This site on the fibronectin type-III domain of human neural cell adhesion molecule L1-like protein poses a mixed chemical problem. Its strands expose hydrophobic side chains beside charged ones, and its loops carry both acids and bases, so a binder must cover nonpolar surface without leaving buried polar groups unpaired.

The target sequence is: PDTAPVIHGVDVINSTLVKVTWSTVPKDRVHGRLKGYQINWWKTKSLLDGRTHPKEVNILRFSGQRNSGMVPSLDAFSEFHLTVLAYNSKGAGPESEPYIFQTPEG

The starting antibody Fv is: VH: QVQLVQSGAEVKKPGASVKVSCKASGYTFTDYEMHWVRQAPGQGLEWMGRIVPNNGDTKYAPRLQDRVTMTRDTSTSTVYMELSSLRSEDTAVYYCARLDEREEDYWGQGTTVTVSS VL: DVVMTQSPLSLPVTLGQPASISCKSSQSYEYGDFEVPVNWFQQRPGQSPRRLIYEDSIRASGVPDRFSGSGSGTDFTLKISRVEAEDVGVYYCMQNYIGLYTFGQGTRLEIK

In silico complex, binder last:
């Protein structure tokens, strides 16, 4: 793919779970058979003490023609960055702009 | 040049504890996670956990969570792995490793821990 | 917990012939139907492991192009197009499942 999806939003379901929604990549920009969408996310800091966290990326793949996915096992009361990309048989396309979100207290 | 140098071999009795050190050099210690992986004789690799040296945050393999403790000393660029309540099946080579998908992985030389009665 | 199952566990190969190693990941019954990419590691005799493949199919720096990774979902394959003497060792698949690393049991590749 030569185009990044756009993250429409992150819906916080609870302190450890969110739903991410994104725009799909148009077929003529996939340049191959679409395999699905990949979410990359990482914690940036704890809101309890403000301590920062080095980038430890977690990768979740959602196969098929999709525009949303659930991201589980988040730390409560924390700040995160998240990107989405489309991937095909030849590999990953460009990542979206990072979306910053926070989880509430548990 | 990145180097990870581990402490020497240990022989322990069942029920004891062991603490293995890993001294890092050649990079900014607090910028990277440090992992511990062990390998029993003739067996495969088993991930034990990792520590974030910057803030001391840890994550452990569930099978070992109640027996393993990882700590660090940023003034000496050293991480430590302590395993308590040792059993004979804990006999293994213990590796520290700086793992990164897009950069070179670096592994310590390994520390042999033997648990025998 | 995720379990990575490799086959075969022992793989004798004639020099210059291809080799293929399979890895199957168990599934988590957590939220949704996400998948996690696979990594492949090589451990030569008497050496520490090194990463060969990440994100299913991307070769790590310095890894020869005779190594290739493929697969998706829960089924992954590492292929060596023409085995060389330096390829002797044990090969492991691994997944980083939301910060939890799990290795397969390993495949010992030997020259027969």
């Amino acid at each position: 793919p030569d185009t990044a999806p756009v993250i429409h939003g992150v819906d916080v379901i609870n302190s450890t779970l969110v739903k991410v929604t994104w725009s799909t990549v148009p077929k003529d920009r996939v340049h191959g058979r679409l395999k699905g969408y990949q979410i990359n996310w990482w914690k940036t800091k704890s809101l309890l003490d403000g301590r920062t966290h080095p980038k430890e990326v977690n990768i979740l793949r959602f196969s098929g023609q999709r525009n949303s996915g659930m991201v589980p096992s988040l730390d409560a009361f924390s700040e995160f960055h998240l990107t989405v990309l489309a991937y095909n048989s030849k590999g990953a396309g460009p990542e979206s702009e990072p979306y910053i979100f926070q989880t509430p207290e548990g | 040049q990145v180097q990870l140098v581990q402490s020497g071999a240990e022989v322990k009795k069942p029920g004891a504890s062991v603490k293995v050190s890993c001294k890092a050099s050649g990079y900014t210690f607090t910028d990277y996670e440090m992992h511990w992986v062990r390998q029993a004789p003739g067996q495969g690799l088993e991930w034990m956990g990792r520590i974030v040296p910057n803030n001391g945050d840890t994550k452990y393999a569930p099978r070992l969570q109640d027996r393993v403790t990882m700590t660090r000393d940023t003034s000496t660029s050293t991480v430590y792995m302590e395993l308590s309540s040792l059993r004979s099946e804990d006999t293994a080579v213990y590796y520290c490793a700086r793992l990164d998908e897009r950069e070179e992985d670096y592994w310590g030389q390994g520390t042999t821990v033997t648990v025998s009665s | 917990d995720v379990v990575m199952t490799q086959s075969p566990l022992s793989l004798p190969v004639t020099l210059g012939q291809p080799a293929s190693i399979s890895c199957k990941s168990s599934q988590s019954y957590e939220y949704g139907d996400f998948e996690v990419p696979v990594n492949w590691f090589q451990q030569r005799p008497g050496q520490s492991p090194r990463r060969l493949i990440y994100e299913d199919s991307i070769r790590a720096s310095g890894v020869p192009d005779r190594f290739s990774g493929s697969g998706s979902g829960t089924d992954f394959t590492l292929k060596i197009s023409r085995v060389e003497a330096e390829d002797v060792g044990v090969y492991y698949c691994m997944q980083n499942y939301i910060g939890l690393y799990t290795f397969g049991q390993g495949t010992r590749l030997e020259i027969k």

All structures and binding effects here come from computation, not experiment. Numbering is sequential along each chain, and antibody residues are marked heavy or light.

The first candidate changes light glutamate 55 to tryptophan and is predicted to bind about as tightly as the starting template. The glutamate rests against target Ile59, while the tryptophan also reaches Gln38, Leu85 and Ala92. The wider coverage brings no evident benefit, and the edit is not kept.

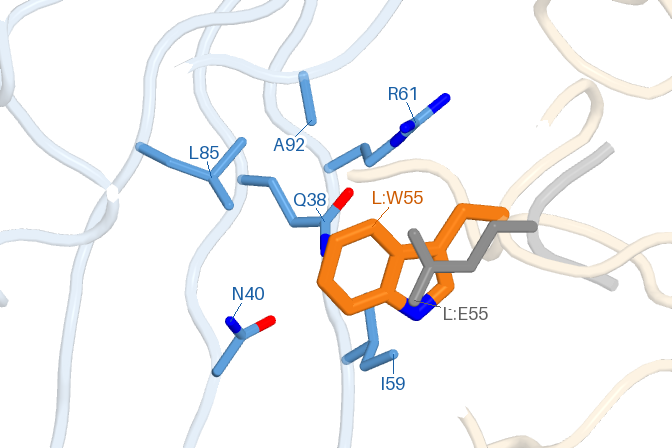
Light glutamate 55 to tryptophan, with the old side chain gray, the new one orange, and target residues including Gln38, Ile59 and Leu85 blue. These views use one predicted model apiece and draw its polar contacts as dashes; only those that persist from model to model count as bonds in the text.

With light proline 37 to glutamine, predicted binding is far weaker. The proline sits against target Ile59, and the candidate cannot be placed reliably on the target. A flexible polar residue may sacrifice both that contact and the loop's shape.

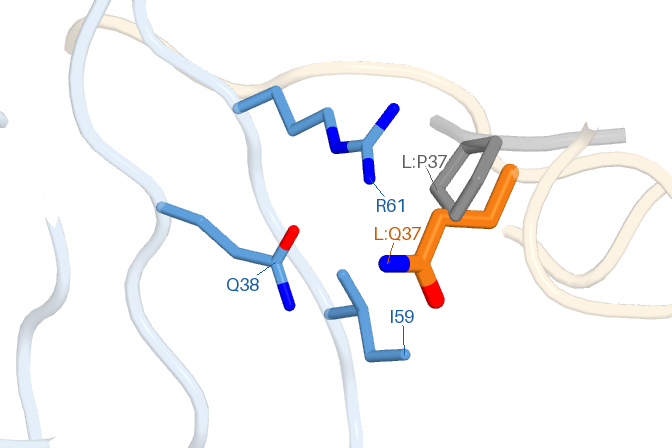
Light proline 37 to glutamine, overlaid on the template's pose near target Gln38, Ile59 and Arg61.

Pairing heavy asparagine 54 to aspartate with light aspartate 56 to lysine gives a candidate expected to bind much more weakly. In the template, heavy Asn54 only grazes target Thr52, whereas light Asp56 forms a salt bridge with target Arg61. Lysine could repel that arginine, but the new pose is uncertain and neither edit is isolated.

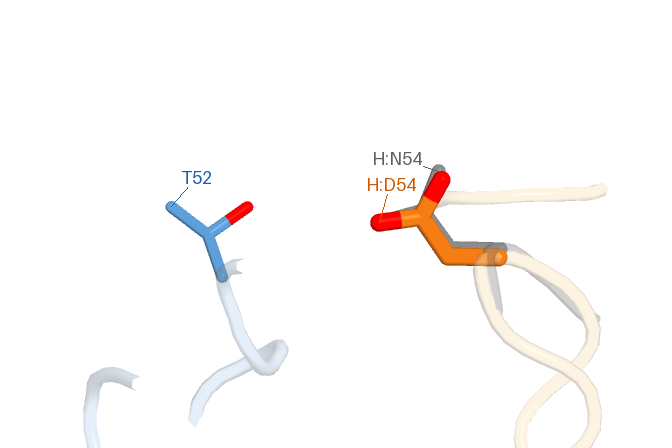
Heavy asparagine 54 to aspartate, overlaid on the template's pose beside target Thr52.

Light glutamate 35 to glutamine, together with light valine 36 to isoleucine, also weakens predicted binding greatly. Light Glu35 hydrogen bonds to target Arg61, backbone to backbone, and light Val36 brushes target Ile59. No dependable pose emerges, and the old contacts do not explain why such conservative edits cost so much.

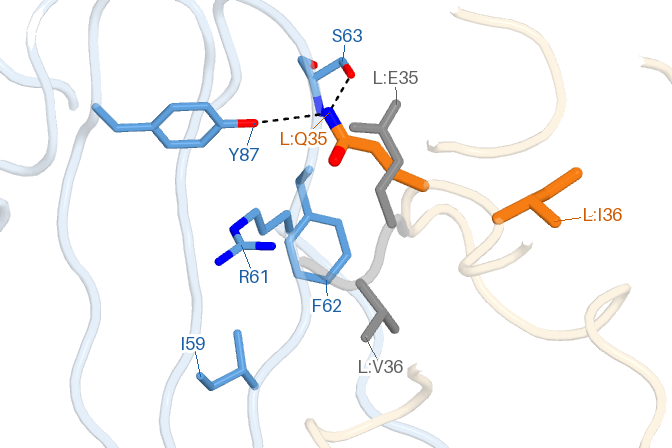
Light glutamate 35 to glutamine and valine 36 to isoleucine, near target Ile59, Arg61 and Ser63.

A candidate carrying light glutamate 30 to isoleucine and light valine 36 to phenylalanine is predicted to bind far more weakly. The original residues make only glancing contact with target Pro72 and Ile59, respectively, and their replacements cannot be located with confidence. The edits may disturb the first light-chain loop itself.

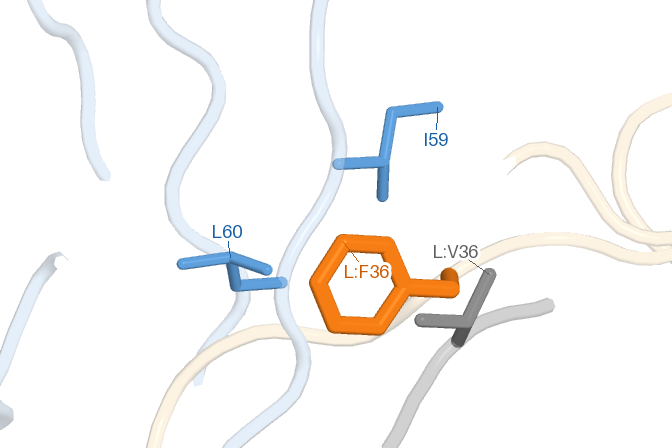
Light valine 36 to phenylalanine, overlaid on the template's pose by target Ile59 and Leu60.

Changing light proline 37 to alanine makes modelled binding much weaker. The template's fit against target Ile59 gives way to an uncertain pose. Since small, nonpolar alanine fares like glutamine, the proline ring's shape or backbone restraint probably matters.

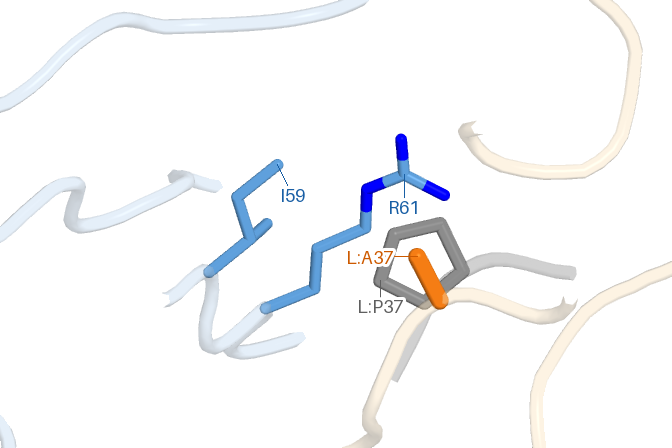
Light proline 37 to alanine, beside target Ile59 and Arg61.

Light phenylalanine 34 to tryptophan plus light isoleucine 98 to glutamine yields far weaker predicted binding. Both original residues cover target Leu60 and Pro72, with the phenylalanine also meeting Phe62 and the isoleucine Trp41 and Ser73. Extra bulk or new polarity could spoil this largely hydrophobic patch, though there is no trustworthy pose to check. The starting design remains the template.

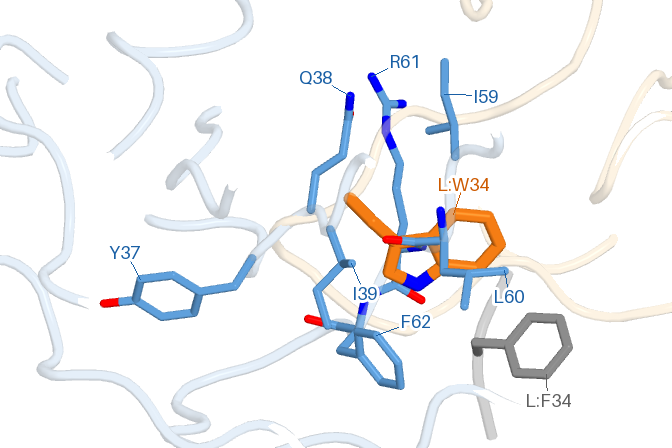
Light phenylalanine 34 to tryptophan, overlaid on the template's pose near target Leu60, Arg61 and Phe62.

With heavy glutamate 33 to tyrosine, the antibody is predicted to bind far more tightly. The glutamate holds a negative charge close to target Glu56, while the neutral ring lies against both Glu56 and Pro54. Relief of repulsion and added packing probably account for the gain. Nearby, heavy His35 and Asn54 gain hydrogen bonds to target Glu56 and Thr52, respectively, although heavy Arg50 loses its salt bridge to Glu56. This candidate becomes the template.

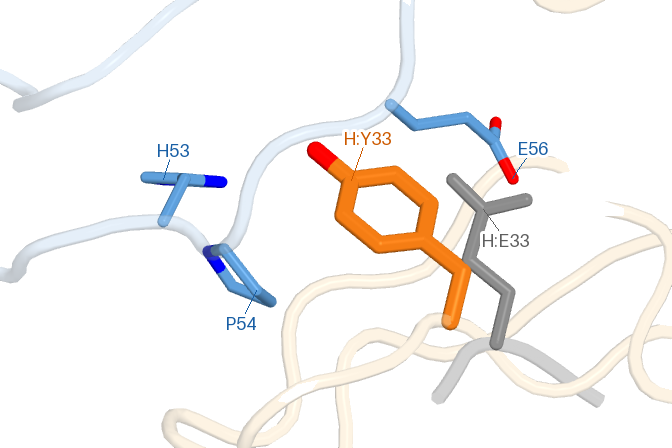
Heavy glutamate 33 to tyrosine, with target His53, Pro54 and Glu56.

Changing light aspartate 33 to tryptophan leaves a candidate expected to bind more weakly. The aspartate holds target Arg66 through a salt bridge and a backbone hydrogen bond, whereas tryptophan merely skims Phe62, Ser63 and Arg66. Heavy Arg102 also loses its salt bridge to target Glu95. Loose aromatic contact seems a poor exchange for charge pairing.

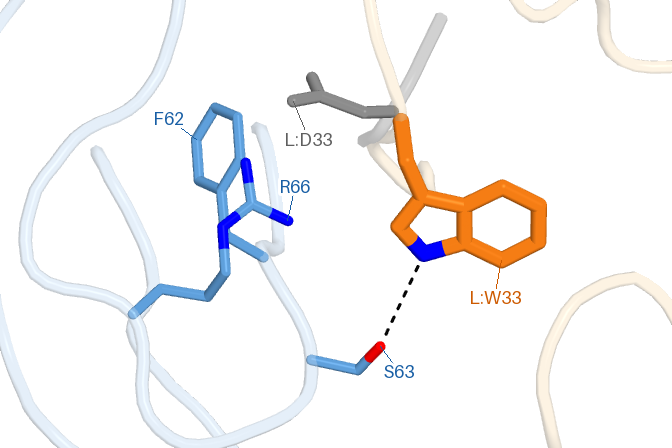
Light aspartate 33 to tryptophan, near target Phe62, Ser63 and Arg66.

Predicted binding is much weaker after light proline 37 to glutamate. In this template the proline contacts target Ile59 and Arg61. An acid might in principle pair with that arginine, but no reliable pose results, which again suggests a need for the ring.

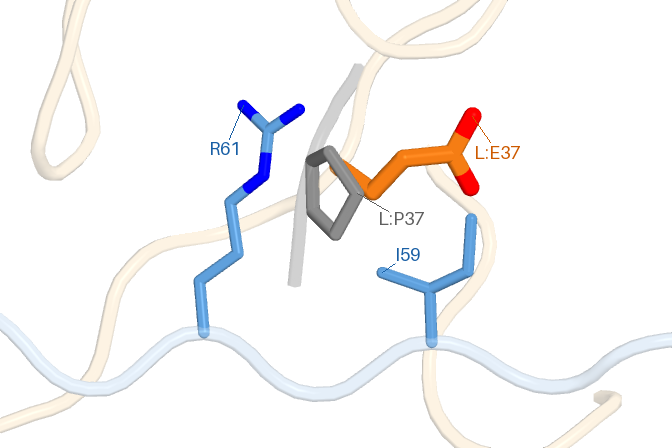
Light proline 37 to glutamate, beside target Ile59 and Arg61.

Heavy asparagine 54 to tyrosine and light asparagine 96 to histidine together leave predicted binding about unchanged. The tyrosine trades hydrogen bonds to target Thr52 for packing, and the histidine, like the asparagine before it, hardly reaches target Val57. Elsewhere, salt bridges form to target Glu56 and Arg51 while other hydrogen bonds rearrange. Gains and losses may cancel, and neither edit is kept.

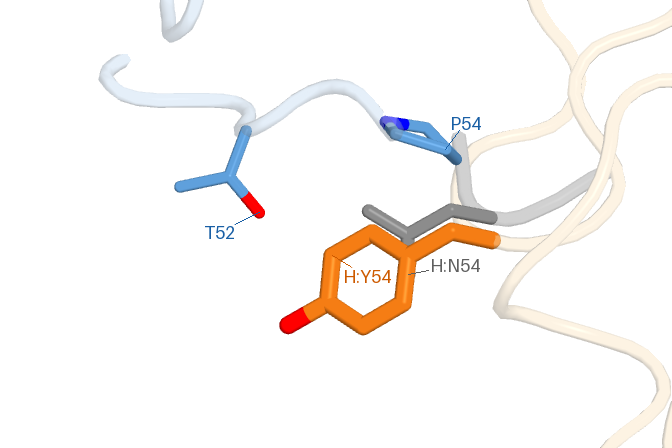
Heavy asparagine 54 to tyrosine, with target Thr52 and Pro54.

The candidate combining heavy valine 52 to alanine with light isoleucine 98 to alanine is predicted to bind more tightly. Heavy Ala52 preserves contact with target Pro54. Light Ala98 gives up packing against target Trp41 and Ser73 and makes a backbone hydrogen bond to Asn58. Light Tyr97 now settles against target Ser73, and heavy Arg50 regains its salt bridge to target Glu56, although some heavy-chain hydrogen bonds disappear. Smaller side chains may let their neighbours seat better, but the credit cannot be divided. Both edits enter the template.

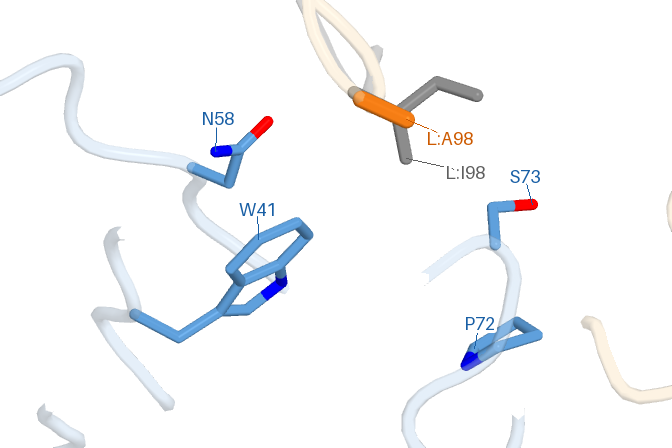
Light isoleucine 98 to alanine, among target Trp41, Asn58, Pro72 and Ser73.

Light tyrosine 97 to proline with light alanine 98 to leucine weakens computed binding. The tyrosine lies against target Leu60 and hydrogen bonds to Ser73, while proline makes no lasting contact. Leucine reaches target Pro72 and Ser73 but lacks the backbone bond to Asn58. Its packing apparently fails to repay these losses, and the template stands.

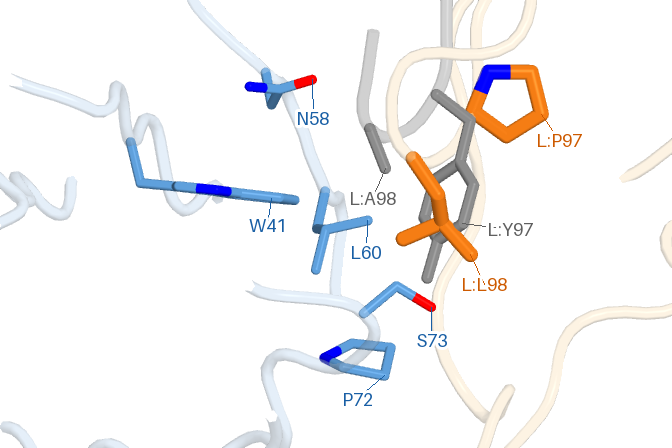
Light tyrosine 97 to proline and alanine 98 to leucine, near target Asn58, Leu60, Pro72 and Ser73.

After light valine 36 to tryptophan and light asparagine 96 to leucine, the antibody is expected to bind far more weakly. Tryptophan makes fuller contact with target Leu60 than valine does, but leucine cannot reproduce the asparagine's hydrogen bond to the target Val57 backbone. The light Asp33 salt bridge to target Arg66 also goes, as does light Tyr97's contact with Leu60. Crowding, the missing hydrogen bond or both could be responsible.

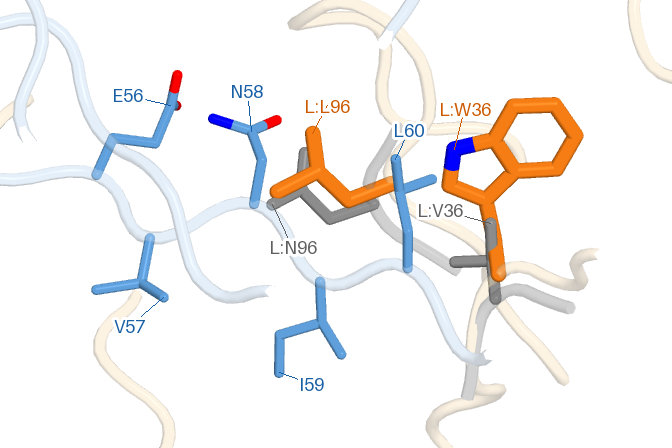
Light valine 36 to tryptophan and asparagine 96 to leucine, along target Glu56 through Leu60.

Heavy glutamate 104 to leucine plus light tyrosine 97 to phenylalanine is predicted to leave binding much the same. Neither residue at heavy 104 steadily engages the target. Phenylalanine loses the hydrogen bond to target Ser73, but still covers Leu60 and Ser73 and adds Pro72, suggesting that the ring matters more than its hydroxyl. The edits are not carried forward.

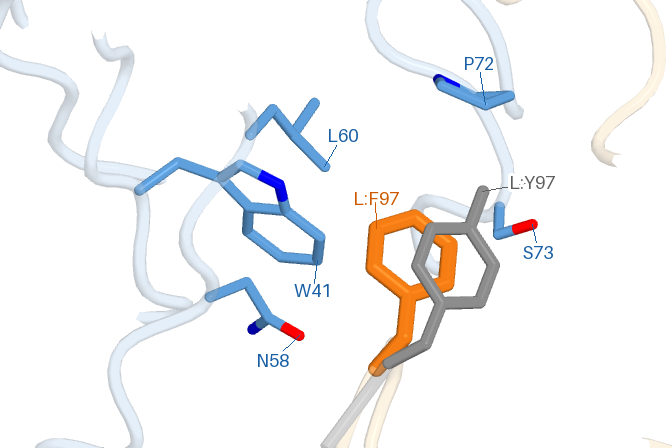
Light tyrosine 97 to phenylalanine, near target Leu60, Pro72 and Ser73.

The best design overall carries heavy Tyr33, heavy Ala52 and light Ala98. It is predicted to bind far more tightly than the start, with a confidently modelled interface.

Its sequence is: VH: QVQLVQSGAEVKKPGASVKVSCKASGYTFTDYYMHWVRQAPGQGLEWMGRIAPNNGDTKYAPRLQDRVTMTRDTSTSTVYMELSSLRSEDTAVYYCARLDEREEDYWGQGTTVTVSS VL: DVVMTQSPLSLPVTLGQPASISCKSSQSYEYGDFEVPVNWFQQRPGQSPRRLIYEDSIRASGVPDRFSGSGSGTDFTLKISRVEAEDVGVYYCMQNYAGLYTFGQGTRLEIK

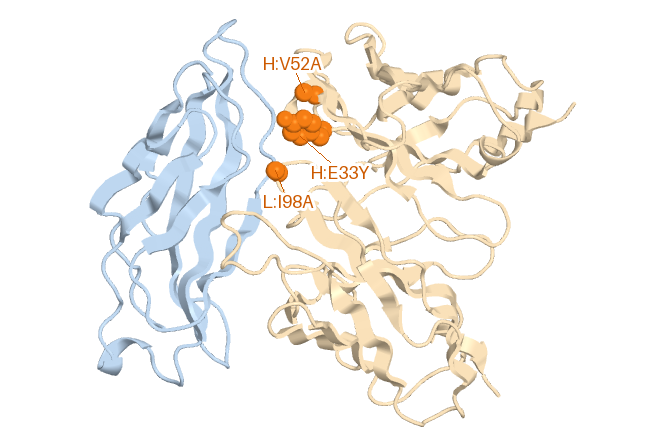
The final complex, with the target pale blue, the antibody pale orange, and side chains that differ from the start as orange spheres.

Against target Pro54 and Glu56, the predictions favor neutral, aromatic tyrosine at heavy 33, with heavy Arg50 supplying the countercharge. Along the target strand from Ile59 to Phe62, they favor light Pro37, light Phe34 and an aromatic ring at light 97, alongside backbone pairing from light Glu35. The preferred models also place acids at light 33 and 56 opposite target Arg66 and Arg61, and light Asn96 against the target Val57 backbone. Alanines at heavy 52 and light 98 are favored as a pair, and the evidence for light 34, 35, 56, 96 and 97 likewise comes from combined edits.

The predictions argue against an acid beside target Glu56, against replacing light Pro37 and, less directly, against enlarging light Val36. They give no reason to add bulk merely for more contact, especially where it costs a salt bridge.